Editing a minibinder against a Bacillus DUF4352 protein

The target, a DUF4352 domain-containing protein from Bacillus: MFASSGSSTQESKSSGSSAKTTAAKTSEEKSNDDAKEKTEFGLNETADLDGTHITVTNVKKSMGNEYFKPNNGNEYVVATLNIENKSDKDISYNPLDFQIQNEDGQITHNTFGPSDDNDLSSGNLTPNGKVSGTITFETKKSKTYKVIYTPEFWNDKKITFNLK

The starting minibinder, 77 residues long: QYSTKFLFVQKQNGLYVVYLFDRDTHENEEVKASPRPFTKDEIYNLLKENGVTHYVDKRTGIVYYLEDGVLKERPLQ

This is the structural model for those sequences.
Amino acid sequence: MFASSGSSTQESKSSGSSAKTTAAKTSEEKSNDDAKEKTEFGLNETADLDGTHITVTNVKKSMGNEYFKPNNGNEYVVATLNIENKSDKDISYNPLDFQIQNEDGQITHNTFGPSDDNDLSSGNLTPNGKVSGTITFETKKSKTYKVIYTPEFWNDKKITFNLK
Amino acid sequence: QYSTKFLFVQKQNGLYVVYLFDRDTHENEEVKASPRPFTKDEIYNLLKENGVTHYVDKRTGIVYYLEDGVLKERPLQ
């Protein structure tokens, strides 16, 4: 819904991004342990999903302003993201690949809000390309939040950033 | 205001992007993008072209609005 380009469908044919989230050194004992790929990260920890490197570098909260107001009981949560393409192919990125989960387990997509930071749009990165921007969420006030990255709906790979 | 729609601008991936936004439905439409901030004349034209009276600049905290055909400005509250 918050795609910056109006009727654009999700055209991120990320054929290469349905990959294994591989924090792993494959040559080690990890393969026997159900290949426990690291899928949960904290602030300033970089996730690697098939060469797509994602870091949440900052989180702030807001009750908005006269034009952007959260619904009763909600607040805005603004996450700053770095995305870097460490693969050998072009990748795409889209704010719609990110959702927020509150303490009640409710999950929602980004929204427009009061932030004056550089908001992230959709786009593409060539190898070694990088982008930084913010994604704004609105959800029920909670003590902790999770930001969930799921670039491909047809597999169940996801990356979770646990934010406090 | 009599309309639930307004324009706002924000910076995205190095561009200044203007959206037409409905504060009640949260529907939006990108209407313009520029590598440079918009001038007051451009803001006036955007307001007229989109049939709205208020333009919110989230970066500077200024609201531009039409009153009696004149573009005025005030702080965002």
């Amino acid at each position: 819904m918050f795609a910056s380009s109006g009727s654009s469908t999700q055209e991120s044919k990320s054929s290469g991004s349905s990959a294994k989230t591989t924090a792993a050194k494959t040559s080690e004992e990890k393969s026997n342990d159900d290949a426990k790929e690291k899928t949960e990260f904290g602030l300033n920890e970089t996730a690697d999903l098939d060469g797509t490197h994602i870091t949440v570098t900052n989180v702030k909260k807001s009750m908005g302003n006269e034009y952007f107001k959260p619904n009763n009981g909600n607040e805005y949560v603004v996450a700053t993201l770095n995305i870097e393409n460490k693969s050998d192919k072009d990748i795409s990125y889209n704010p719609l690949d990110f959702q927020i989960q509150n303490e009640d387990g409710q999950i929602t997509h980004n929204t427009f809000g009061p932030s004056d930071d550089n908001d992230l749009s959709s786009g593409n990165l060539t190898p070694n390309g990088k982008v930084s921007g913010t994604i704004t969420f609105e959800t029920k006030k909670s003590k902790t939040y999770k930001v969930i990255y799921t670039p491909e709906f047809w597999n169940d790979k996801k990356i979770t950033f646990n934010l406090k | 205001q009599y309309s639930t729609k307004f324009l706002f601008v924000q910076k995205q991936n190095g561009l200044y992007v203007v959206y037409l936004f409905d504060r009640d439905t949260h529907e939006n439409e990108e209407v313009k993008a520029s590598p440079r901030p918009f001038t007051k004349d451009e803001i006036y034209n955007l307001l007229k072209e989109n049939g709205v009276t208020h333009y919110v600049d989230k970066r500077t905290g200024i609201v531009y609005y039409l009153e009696d055909g004149v573009l005025k400005e005030r702080p965002l509250q």

The site lies mostly on target loops. One presents Glu66, Tyr67 and Phe68, and another runs from Phe112 through the acidic Asp116, Asp117 and Asp119. The binder covers the aromatic rings with side chains from its strands, including Phe6, Phe8, Tyr19 and Phe21.

All structures and effects on binding here are computed from a model of the interface, not measured. Each variant is built on the best design so far, called the parent, and compared with it.

Does p.Tyr19Phe + p.Val56Arg show enhanced affinity over the parent? Prediction: no, diminished. In the parent, binder Tyr19 rests against target Phe112 and binder Val56 against target Tyr67. The edits remove a hydroxyl from one contact and put a long, charged chain into the other. The variant has no reliable modelled placement, and either edit could be responsible.

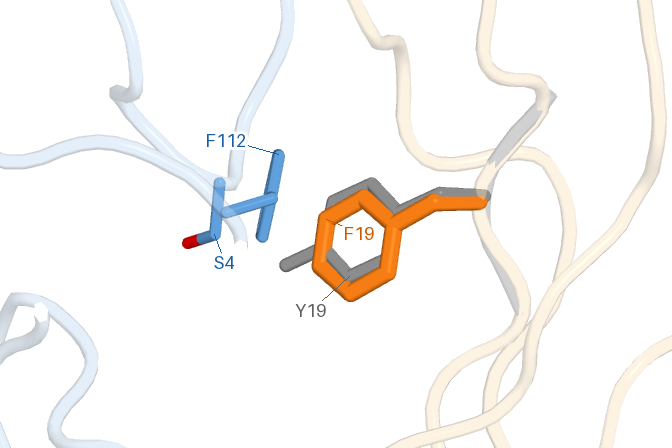
The p.Tyr19Phe edit near target Ser4 and Phe112, with the variant laid onto the parent's pose; in close-ups, old side chains are gray, new ones orange and target residues blue. These views use one predicted model apiece and draw its polar contacts as dashes; some don't hold up in repeat predictions, and the text doesn't count them.

Only better binders go forward, so does p.Phe6Ser + p.Lys58Arg qualify? Prediction: it doesn't; binding goes down. Binder Phe6 lies against target Tyr67 and Phe68, while binder Lys58 touches Phe68 and hydrogen-bonds to the target's Gly113 backbone. Serine gives up a ring, and arginine keeps the charge in a bulkier form. The variant's pose is too uncertain to show what survives.

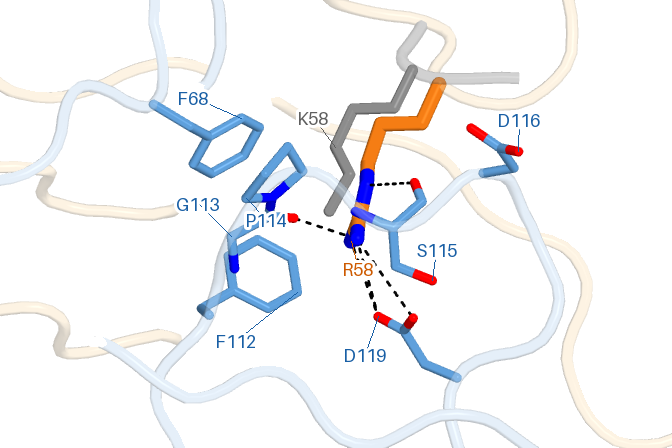
The p.Lys58Arg edit with target Phe68, Phe112 through Asp116, and Asp119.

True or false: with p.Phe8Val, the binder no longer binds as well as the parent. Prediction: true, it binds less well. Binder Phe8 spans target Phe68 and Phe112, linking the two loops. Valine is also hydrophobic but probably too short to bridge them, although there is no trustworthy pose to confirm this.

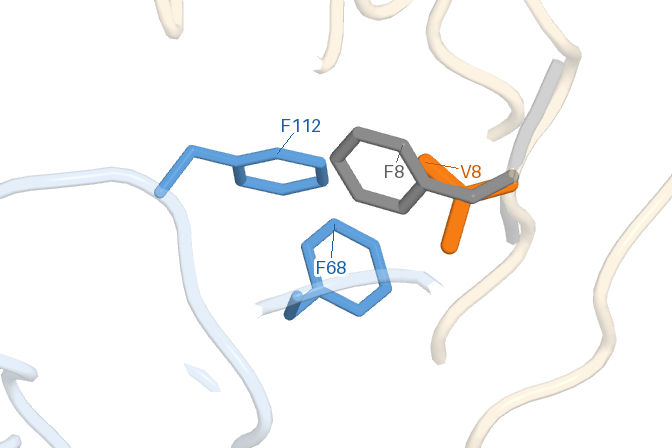
The p.Phe8Val edit with target Phe68 and Phe112.

Is p.Phe8Tyr + p.Gln12Phe an improvement over the parent? Prediction: no, a step backward. Tyrosine keeps the ring between target Phe68 and Phe112 but adds a polar hydroxyl. Binder Gln12, which only grazes target Ser121, becomes large and hydrophobic. The modelled placement is again unreliable, and neither edit can be singled out.

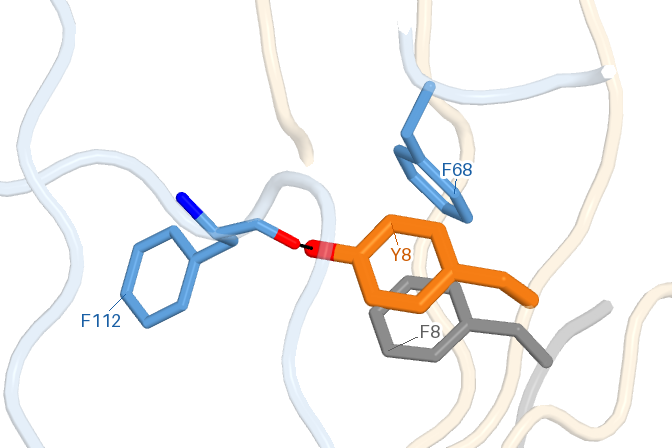
The p.Phe8Tyr edit with target Phe68 and Phe112.

Does p.Val56Ile + p.Arg59Ile enhance affinity? Prediction: no, it diminishes it. Isoleucine adds a carbon where binder Val56 meets target Tyr67, and removes the charge where binder Arg59 brushes target Asp116. Crowding at Tyr67 is conceivable, but without a dependable pose the cause stays open.

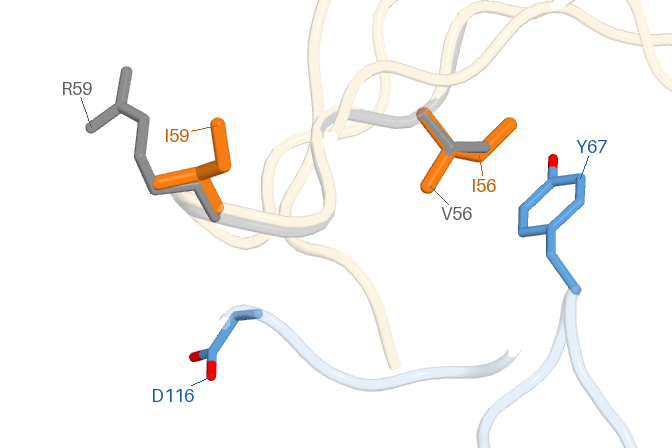
The p.Val56Ile and p.Arg59Ile edits near target Tyr67 and Asp116, with the variant laid onto the parent's pose.

Does p.His26Lys qualify to go forward? Prediction: it qualifies; binding goes up sharply. Binder His26 only skims target Thr111 and Glu138. Lysine forms a salt bridge with Glu138 and a hydrogen bond to the target's Lys69 backbone, while binder Lys58 picks up contact with target Asp116. A longer, flexible side chain with a dependable positive charge seems to reach partners that histidine cannot. This variant becomes the parent.

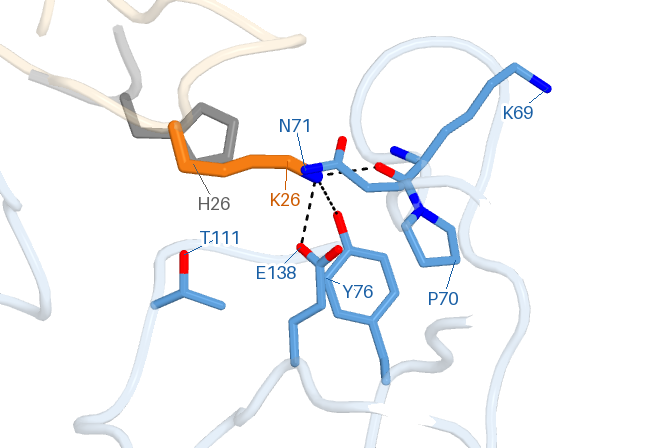
The p.His26Lys edit with target Lys69, Pro70, Asn71, Tyr76, Thr111 and Glu138.

True or false: p.Glu30Arg + p.Arg59Gln binds less well than the parent. Prediction: false; it binds about as well. Binder Glu30 has no consistent partner, and arginine there reaches Ala3 near the target's N terminus. Gln59 stays on the fringe, brushing target Asp117 as well as Asp116. These peripheral changes seem to matter little, and the parent stays.

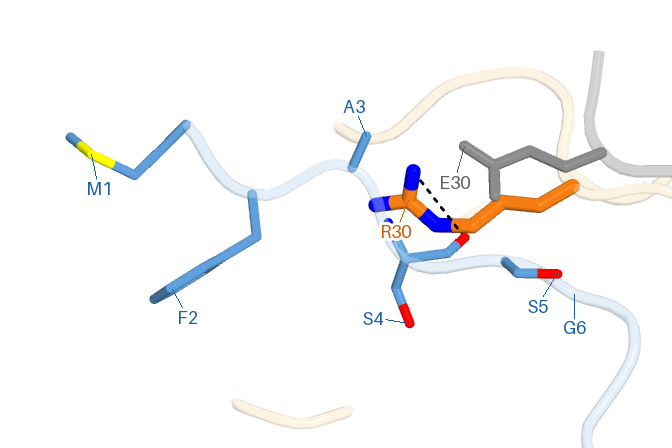
The p.Glu30Arg edit with target Met1 through Gly6.

Is p.Phe8Asp an improvement? Prediction: no, a large step backward. Binder Asp8 still touches target Phe68 but loses Phe112. Binder Asn13 gains hydrogen bonds to target Ser121 and the Ser122 backbone, which evidently do not compensate. As with valine, the bridging ring is gone, and a charge beside an aromatic patch probably adds to the cost.

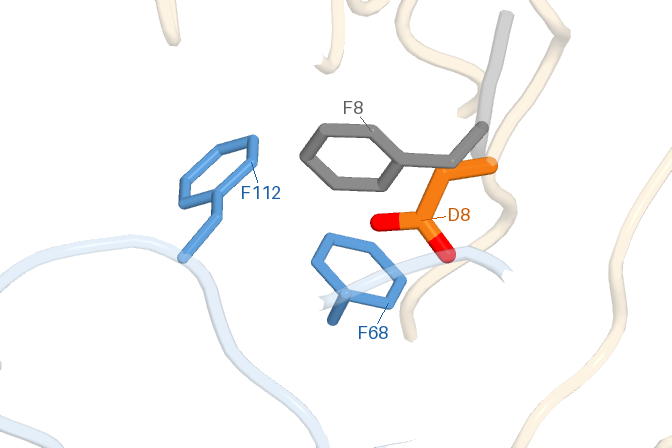
The p.Phe8Asp edit with target Phe68 and Phe112.

Does p.Glu30Arg + p.Val63Ile show enhanced affinity? Prediction: no, comparable. This time binder Arg30 finds no lasting partner. Binder Ile63 sits against target Tyr67 just as valine does, and binder Lys58 loses its contact with target Asp116. The extra carbon appears to be tolerated without adding anything, so the parent stays.

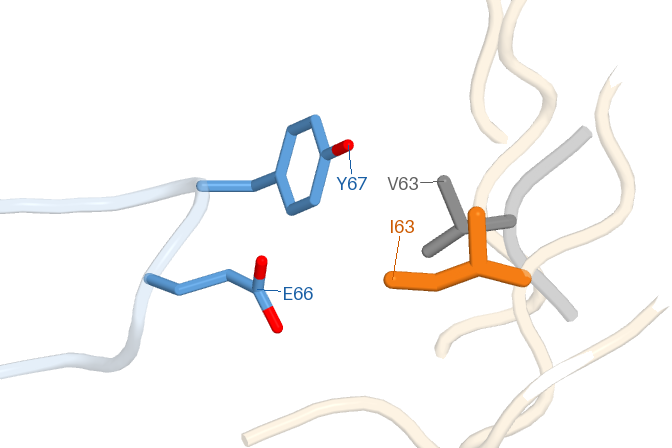
The p.Val63Ile edit with target Glu66 and Tyr67.

Does p.Asn13Gly + p.Asn28Ala make the cut? Prediction: it does; binding goes up. Binder Asn13 only grazes target Ser121 and Ser122, whereas the Gly13 backbone hydrogen-bonds to target Asn118 and to the Asp119 backbone. Glycine can adopt angles that most residues avoid, which may let this loop settle closer. Binder Ala28 keeps asparagine's contact with target Phe112, now with a nonpolar group, while binder Lys58 loses touch with target Asp116. Both edits carry forward, and the credit cannot be divided.

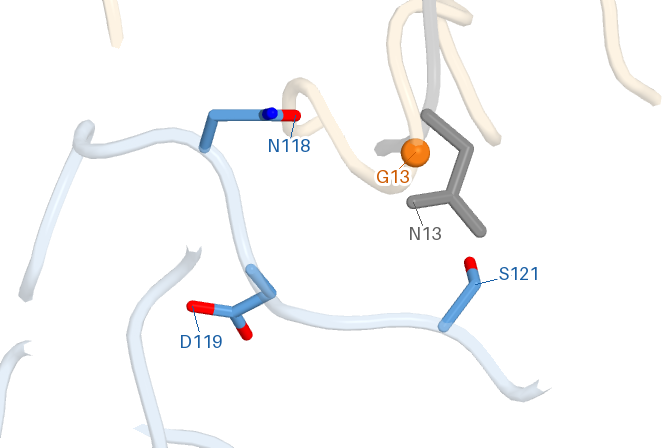
The p.Asn13Gly edit with target Asn118, Asp119 and Ser121, with the old binder laid onto the new pose.

True or false: p.Phe21Met + p.His54Asp binds less well than the parent. Prediction: false; it binds better. Binder Met21 keeps the contact that Phe21 makes with target Phe68, using a more flexible hydrophobic chain. Binder Asp54 touches target Tyr67, as histidine does, and adds a hydrogen bond to it; a carboxylate is a natural partner for a tyrosine hydroxyl. Either edit could supply the gain, and both join the parent.

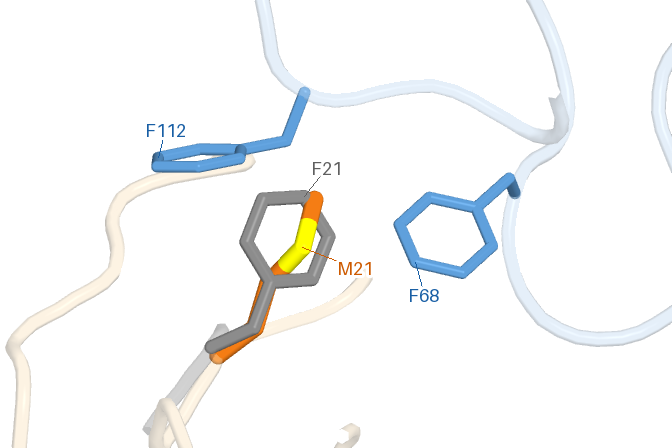
The p.Phe21Met edit with target Phe68 and Phe112.

Is p.Asp24Lys + p.Arg59Val an improvement? Prediction: yes, an improvement. Binder position 24 has no consistent target contact before or after, and position 59 still only brushes target Asp116. The new hydrogen bonds lie along the binder's first strand: Gln10 to target Asp119, the Lys11 backbone to the Asp119 backbone, and the Gln12 backbone to target Asn118. The edited residues' own contacts do not explain the gain, so the effect may be indirect. Both edits are kept.

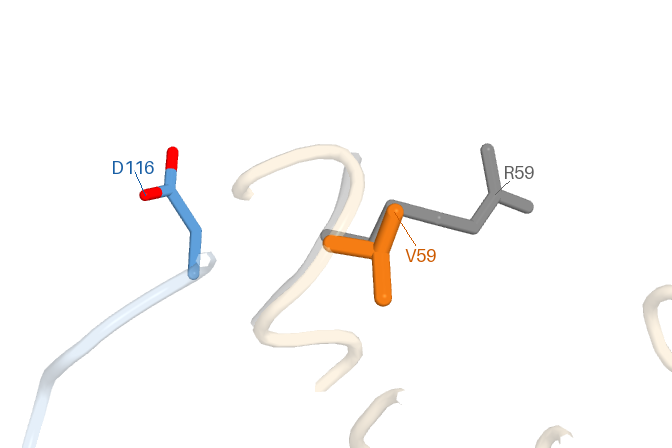
The p.Arg59Val edit with target Asp116.

Does p.Phe6Arg enhance affinity? Prediction: no, it greatly diminishes it. Binder Phe6 covers target Tyr67 and Phe68, but arginine only glances off Tyr67. Binder Phe8, Gln12 and Met21 find new contacts, yet binder Lys26 loses its hydrogen bonds to target Asn71 and the Lys69 backbone, and binder Ala28 leaves target Phe112. The ring at position 6 seems to help seat the wider interface, which also fits the earlier serine variant.

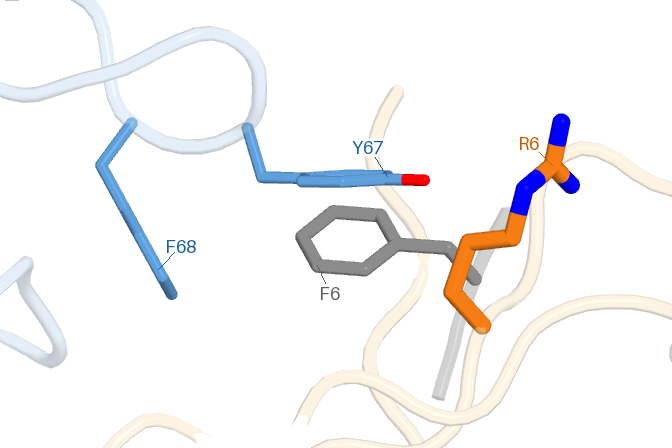
The p.Phe6Arg edit with target Tyr67 and Phe68.

Does p.Asp54Val qualify to go forward? Prediction: it doesn't; binding is about flat. Valine keeps the contact with target Tyr67 but cannot hydrogen-bond to it. Binder Leu76 also loses Tyr67, while binder Arg23 gains a hydrogen bond to the target's Glu66 backbone. The aspartate's bond thus looks dispensable, a reason for caution in crediting it with the earlier gain. The parent keeps Asp54.

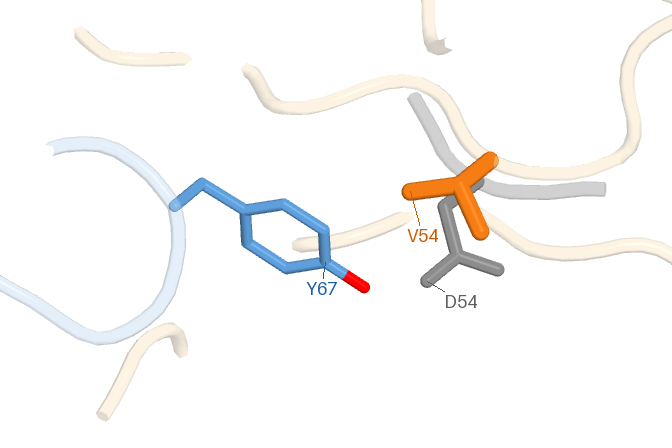
The p.Asp54Val edit with target Tyr67.

True or false: with p.Val59Asn, the binder no longer binds as well. Prediction: true, it binds less well. Both residues make only passing contact with target Asp116, so the contacts do not explain the drop. Nor does a simple preference for hydrophobic residues cover this position, since isoleucine appears in a losing pair and glutamine in a neutral one.

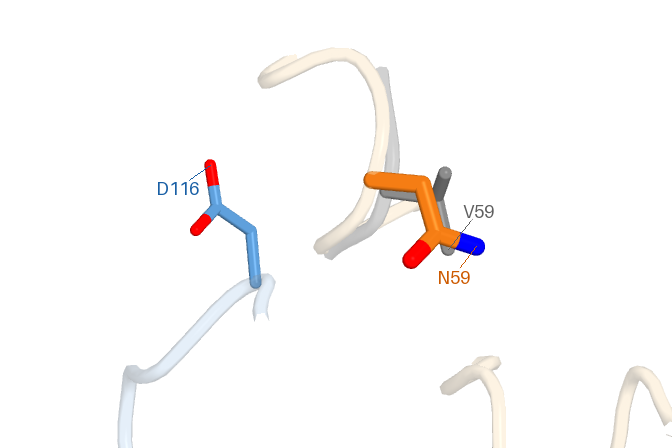
The p.Val59Asn edit with target Asp116.

Is p.Gly13Ala + p.Lys58Glu an improvement? Prediction: no, a large step backward. Binder Ala13 loses glycine's backbone hydrogen bonds to target Asn118 and Asp119, though binder Gln10 gains packing against Asp119. Binder Glu58 keeps lysine's contacts with target Phe68, Pro114 and the Ser115 backbone, but trades the hydrogen bond to the Gly113 backbone for one to target Asn65. A less pliable binder loop and a negative charge near the target's aspartates are both plausible costs, and this pair cannot separate them.

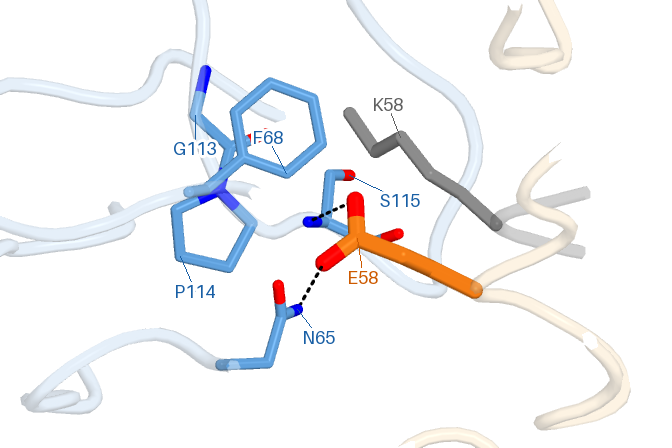
The p.Lys58Glu edit with target Asn65, Phe68, Gly113, Pro114 and Ser115.

The best design overall carries p.Asn13Gly + p.Phe21Met + p.Asp24Lys + p.His26Lys + p.Asn28Ala + p.His54Asp + p.Arg59Val. It is predicted to bind far better than the starting design, and its interface is modelled with confidence.

Its sequence: QYSTKFLFVQKQGGLYVVYLMDRKTKEAEEVKASPRPFTKDEIYNLLKENGVTDYVDKVTGIVYYLEDGVLKERPLQ

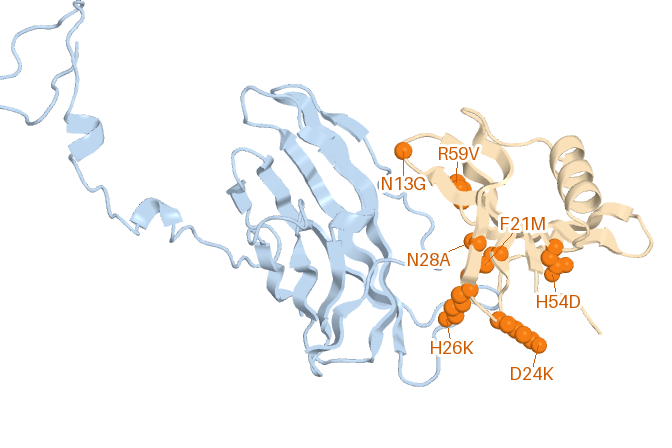
The final complex, with the target pale blue, the binder pale orange and side chains that differ from the start as orange spheres.

For this target, the predictions favor hydrophobic cover over Tyr67, Phe68 and Phe112. Binder Phe6 and Phe8 are central, and every variant that replaces either has weaker predicted binding, especially with a charged substitute. Binder Tyr19, Met21, Ala28, Val56 and Val63 complete the cover. Position 54 accepts aspartate or valine, and position 63 appears to accept isoleucine.

Around that core, the predictions favor well-placed polar contacts. The clearest is lysine at binder position 26, reaching target Glu138, Asn71 and the Lys69 backbone. Glycine at binder position 13 and lysine at 58 also look worth keeping, on evidence from paired edits only: the first lays its backbone against target Asn118 and Asp119, and the second bonds to the target backbone at Gly113 and Ser115. Binder Arg74 pairs with target Glu66 throughout the start and final models, but its importance is untested. At binder position 59, valine is favored over asparagine for reasons the contacts leave unclear. Above all, the predictions argue against shrinking or charging the binder's two central phenylalanines, even when new contacts form elsewhere.